A tryptophan, its broad ring available for packing, is the most distinctive residue of this site on a nucleotidyltransferase domain-containing protein from Trichlorobacter. The structures and binding outcomes here all come from computation, and none has been measured.

Target sequence: MVTQEIRDIVIRLVDAVSTKGVHVDKALLYGSFATGKQTVDSDLDIAIISSDFGRDRFNEGKMLMQLAWRIDARLHPVPVSADSYKNDTWVPLIHEIREHGVEVA

Starting minibinder: SREREETIRKFERLVRRARRFKRKARIYGDPEAEFSVRVIIGVALDMLAAATDPELKRILRRRIEAAVSQ

Folding the sequences together gives this model.
Amino acid sequence: MVTQEIRDIVIRLVDAVSTKGVHVDKALLYGSFATGKQTVDSDLDIAIISSDFGRDRFNEGKMLMQLAWRIDARLHPVPVSADSYKNDTWVPLIHEIREHGVEVA
Amino acid sequence: SREREETIRKFERLVRRARRFKRKARIYGDPEAEFSVRVIIGVALDMLAAATDPELKRILRRRIEAAVSQ
Repeated sequence: MVTQEIRDIVIRLVDAVSTKGVHVDKALLYGSFATGKQTVDSDLDIAIISSDFGRDRFNEGKMLMQLAWRIDARLHPVPVSADSYKNDTWVPLIHEIREHGVEVA
Repeated sequence: SREREETIRKFERLVRRARRFKRKARIYGDPEAEFSVRVIIGVALDMLAAATDPELKRILRRRIEAAVSQ
């Protein structure tokens, strides 16, 4: 079960991303926090879906991680383009977030 | 200082994350793990470049070198 604390942390991240001018289509929690198997050392895996992602995934990823670590050191955000989320359902990451992701924002 | 110590702790968490993803990429050939390693190292190098405190820069450089060599 996703706690309100976790939801609030993700919402703070989405707000920070939006302030940078990136339109966030969805934010999906995946990995151990989504399945309830988290430990004290687990990362908080968040997929950020945006129509503004896809042009330079390395720098998009760096921007997300820099924003995230100022909010909560557990955050591990990854950028996913809206096109990839919609169409690349065979890709293991996309399959996981579509099948097991918990939409937080 | 407390701010320096907190920065070092957050940095060490990033380094531990990079090691985990590096192992995952090596064992499973996972392209998302490879991507995460590249991003984390990029962030760590940006933090090193932005640091102005000589003692903090020295500590961060040592941590990055150790992480890359493993």

The binder's first helix meets that tryptophan, target W69, along with target D43 and the stretch from A73 to H76. Its second helix lies against target R57, F58, G61, K62, M65 and Q66. Every change is to the binder, and each variant is built from and compared with the reference, the best design so far.

What does I40→F + D46→E do in the second helix?

Prediction: Binding is essentially unchanged. F40 still packs against target M65 and also reaches H76, while E46 keeps the salt bridge to target K62 and the hydrogen bond to Q66. The larger pair fits without evident benefit, and the starting design remains the reference.

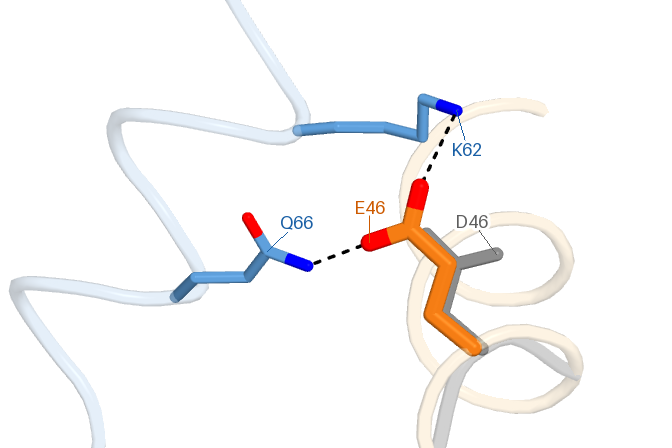
D46→E beside target K62 and Q66, with the old side chain gray, the new one orange and target residues blue. Only one of the repeated predictions is pictured each time, with dashes for its possible hydrogen bonds; the discussion ignores those that don't recur across predictions.

How does K10→M fare in the first helix?

Prediction: Binding stays about level. Lysine both lies against target W69 and hydrogen-bonds to its backbone. Methionine keeps only the packing, which suggests that the bond is dispensable. K10 stays.

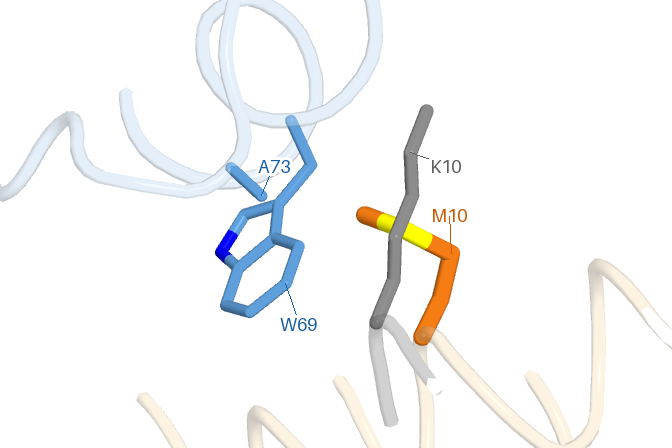
K10→M with target W69 and A73.

What follows from R17→Y, further along that helix?

Prediction: Binding is reduced. Arginine forms a salt bridge with target D43, rests against H76 and hydrogen-bonds to the backbone of A73, R74 and L75. Tyrosine retains only the A73 bond and packs on W69 instead. A rigid ring with one hydroxyl probably cannot serve this polar patch, and the change is dropped.

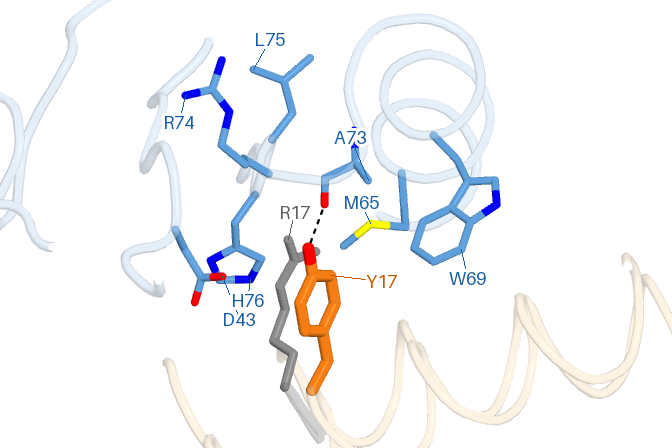
R17→Y with target D43, W69 and A73 through H76.

What happens with F21→N + V39→R, one change in each helix?

Prediction: Binding is greatly reduced, and the model finds no reliable placement for the binder. In the reference, F21 leans on target H76, and V39 nestles among target F58, G61, K62 and M65. Losing the ring or forcing a long, charged side chain into that tight space could each be responsible. Neither change is kept.

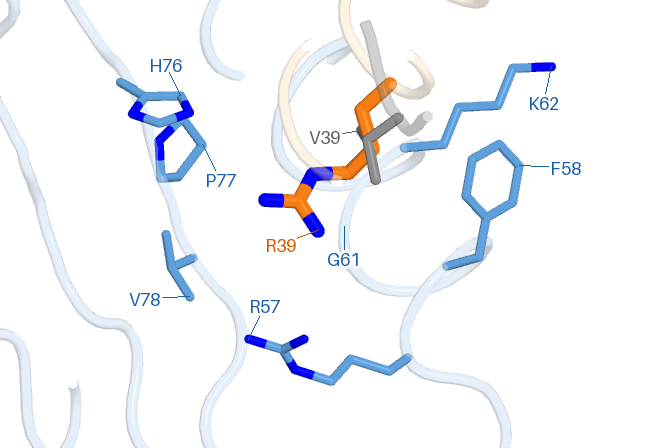
V39→R with target R57, F58, G61, K62 and H76.

Does R13→K alter the outcome?

Prediction: It reduces binding. In the first helix, R13 hydrogen-bonds to the backbone of target S42 and A73 and packs along A73 and R74. Lysine makes no lasting contact. Since the charge is the same, arginine's reach and flat, hydrogen-bonding tip seem to be what counts. R13 is retained.

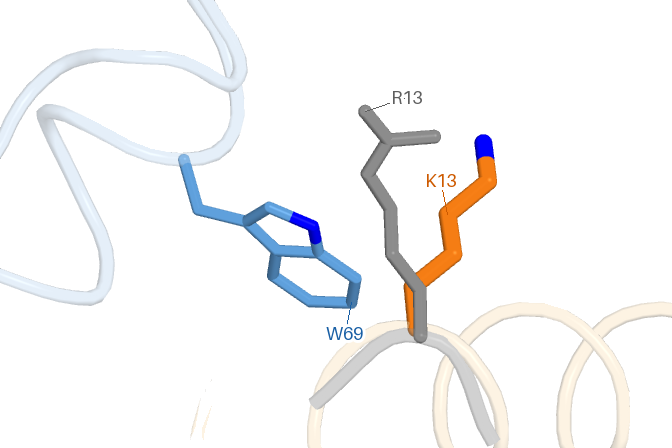
R13→K near target W69, with the old binder superimposed on the new pose.

What is the effect of V39→S?

Prediction: Binding is sharply reduced. Serine only grazes target F58, G61 and K62 and loses M65. With no side chain, target G61 leaves a hollow that valine can fill, and a small polar residue likely leaves it underpacked. Valine stays.

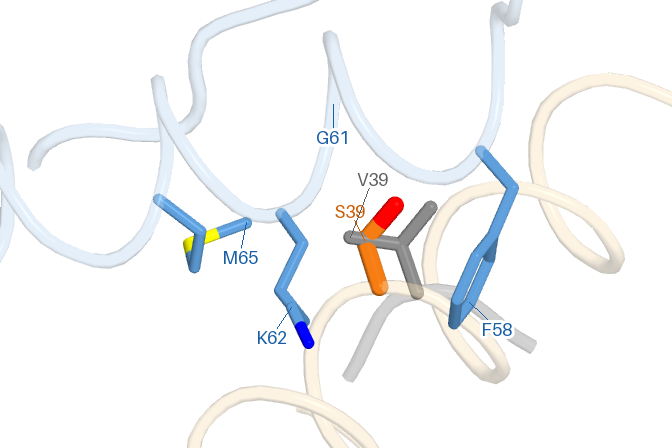
V39→S with target F58, G61, K62 and M65.

How does R17→Y + D46→T compare with the reference?

Prediction: Binding is reduced by a wide margin. This time Y17 packs against target D43 and H76 and hydrogen-bonds to D45, but arginine's salt bridge and backbone bonds are gone. T46 has only a hydrogen bond to target K62, with no charge pairing or link to Q66. New salt bridges elsewhere, to target D45 and E96, apparently do not compensate. Tyrosine is unfavorable by itself, but threonine's own effect is untested. Both are discarded.

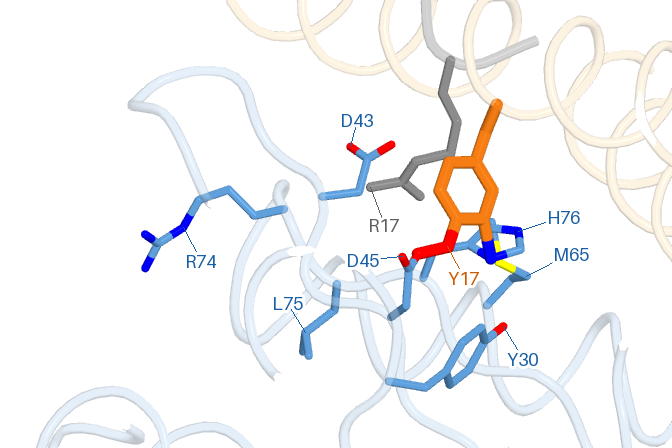
R17→Y with target D43, D45, R74, L75 and H76.

What about S36→P + G42→V, both in the second helix?

Prediction: A large reduction in binding results, with no trustworthy arrangement of the complex. S36 ordinarily hydrogen-bonds to target H76, and G42 sits just within reach of target F58 and K62. Proline may distort the helix and valine may crowd the target, but their effects cannot be separated. The reference stands.

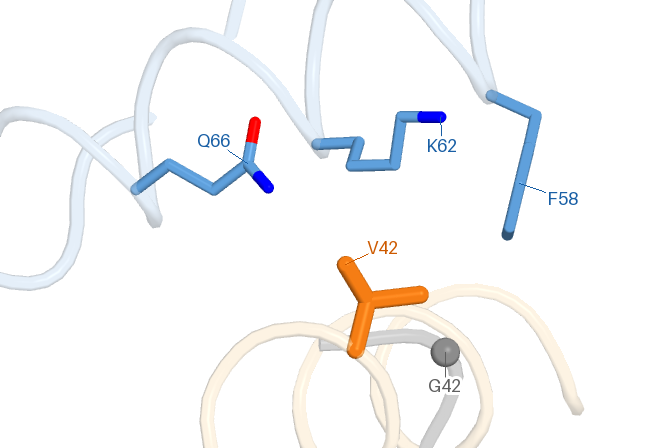
G42→V with target F58, K62 and Q66.

Where does E32→W + S36→Y lead, near the start of that helix?

Prediction: Binding is again much reduced. W32 packs against target R57, V80 and L93 but gives up glutamate's salt bridge to R57. Y36 trades the hydrogen bond to target H76 for packing on V78 and P79. The lost polar pairings or the added bulk could explain this, and the pair is set aside.

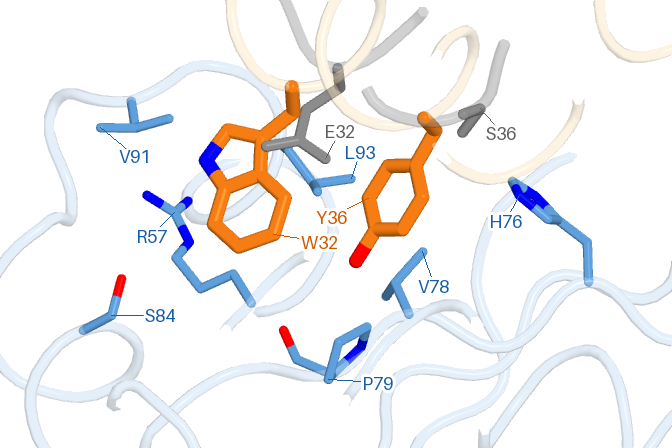
E32→W + S36→Y with target R57, H76, V78, P79 and L93.

What does R17→Q do?

Prediction: Binding is roughly unchanged. Glutamine cannot form the salt bridge, yet it hydrogen-bonds to target D43 and the backbone of L75. Tyrosine makes neither bond in either of its variants, so these links may matter more than positive charge. The reference keeps R17.

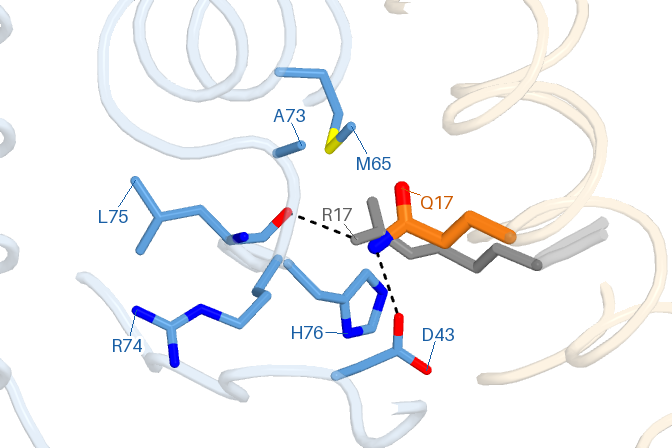
R17→Q with target D43 and A73 through H76.

How does S36→T turn out?

Prediction: Binding is improved, and this variant becomes the reference. Threonine merely brushes target H76, where serine makes a hydrogen bond. Binder F35 gains packing on target F58, but other contacts fade, so the contacts offer no clear explanation.

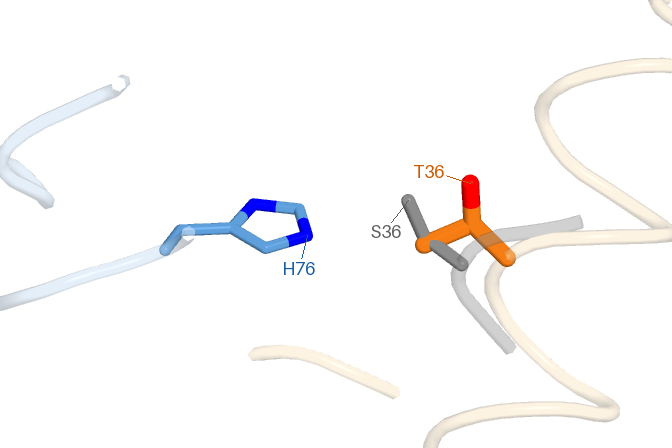
S36→T beside target H76.

With T36 in place, what does F35→L do next door?

Prediction: There is no appreciable change in binding. Phenylalanine packs against target R57 and F58, and leucine against R57 alone. Elsewhere, binder R16 gains a salt bridge to target D41 while a few other contacts lapse. An aromatic ring appears optional here, but F35 stays in the reference.

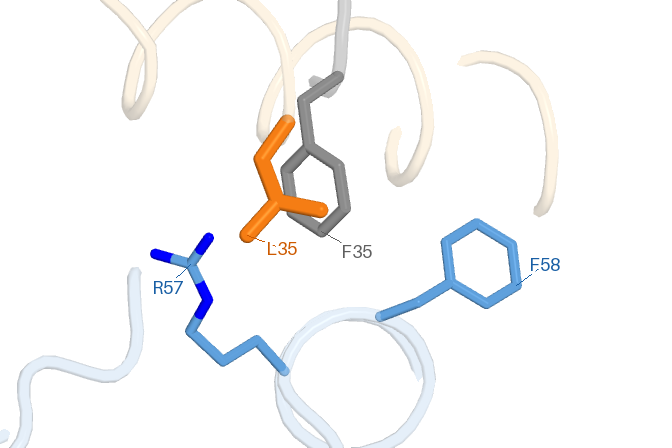
F35→L with target R57 and F58.

What comes of V39→I + D46→S?

Prediction: Binding holds about steady. Isoleucine meets the same target residues as valine, consistent with a hollow that suits branched hydrophobic side chains. S46 hydrogen-bonds to target K62 but loses the salt bridge and the Q66 bond, so the acid seems replaceable, at least alongside I39. Neither change is adopted.

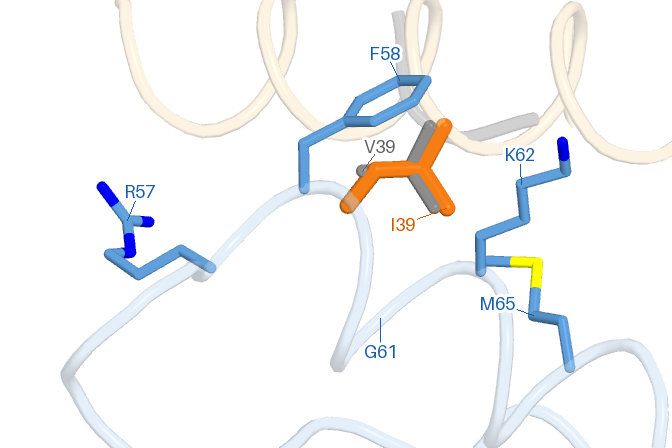
V39→I with target R57, F58, G61, K62 and M65.

What is the result of F35→Y?

Prediction: The variant has improved binding and takes over as the reference. Tyrosine still packs against target R57 and adds a hydrogen bond to its backbone, while binder R38 picks up the contact with target F58 that the ring loses. Neither phenylalanine nor leucine has a hydroxyl, making that new bond a plausible source of the gain.

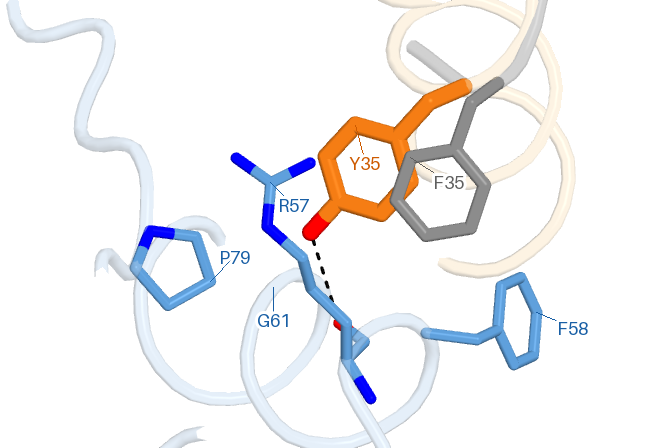
F35→Y with target R57, F58, G61 and P79.

In this reference, carrying T36 and Y35, how does F21→L fare?

Prediction: Binding is reduced. Phenylalanine rests against target H76, whereas leucine has no persistent contact with the target. The flat, longer ring is probably needed to reach the histidine, so F21 is kept.

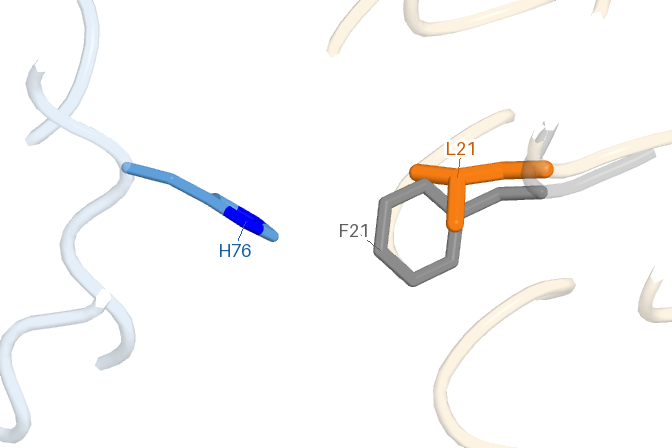
F21→L beside target H76.

What does M47→I + A66→I do, in the second and third helices?

Prediction: Binding is improved, and both changes enter the reference. I47 packs against target W69 as methionine does, and binder V39 regains contact with target F58. Binder position 66 has no stable target contact before or after. A stiffer side chain against the tryptophan might help, as might firmer packing within the binder, but neither change can be credited alone.

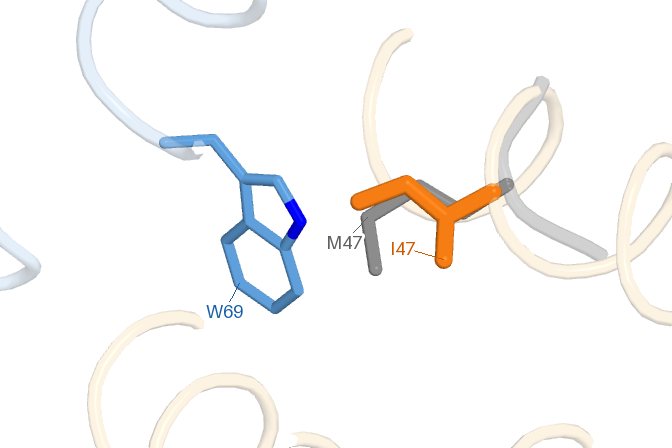
M47→I beside target W69.

The best design overall carries F35→Y + S36→T + M47→I + A66→I. Its predicted binding is greatly improved over the start, and its interface is modelled with confidence.

Final sequence: SREREETIRKFERLVRRARRFKRKARIYGDPEAEYTVRVIIGVALDILAAATDPELKRILRRRIEIAVSQ

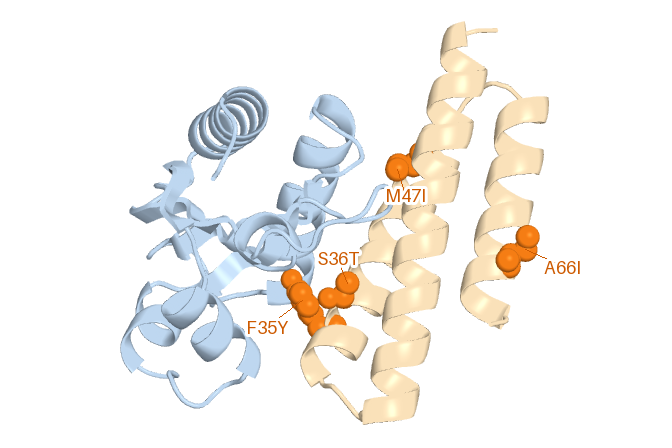
The final complex, with the target pale blue, the binder pale orange and side chains that differ from the start as orange spheres.

For this target, the predictions favor a hydrophobic center with well-placed polar groups around it. Binder position 39 needs a branched hydrophobic residue, valine or probably isoleucine, over target G61, with binder I40 and V43 covering target M65. Target W69 is enclosed by binder K10, F11, L14 and I47. The first helix does best with arginine at 13 for the target's loop backbone, arginine or glutamine at 17 for target D43 and L75, and phenylalanine at 21 for target H76. In the second helix, tyrosine at 35 and threonine at 36 are preferred, E32 pairs with target R57, and position 46 appears to accept an acid or serine facing target K62.

The predictions argue against lysine at 13, tyrosine at 17, leucine at 21 and serine at 39. Asparagine at 21 with arginine at 39, proline at 36 with valine at 42, and large aromatics at 32 and 36 are also disfavored, though only as pairs.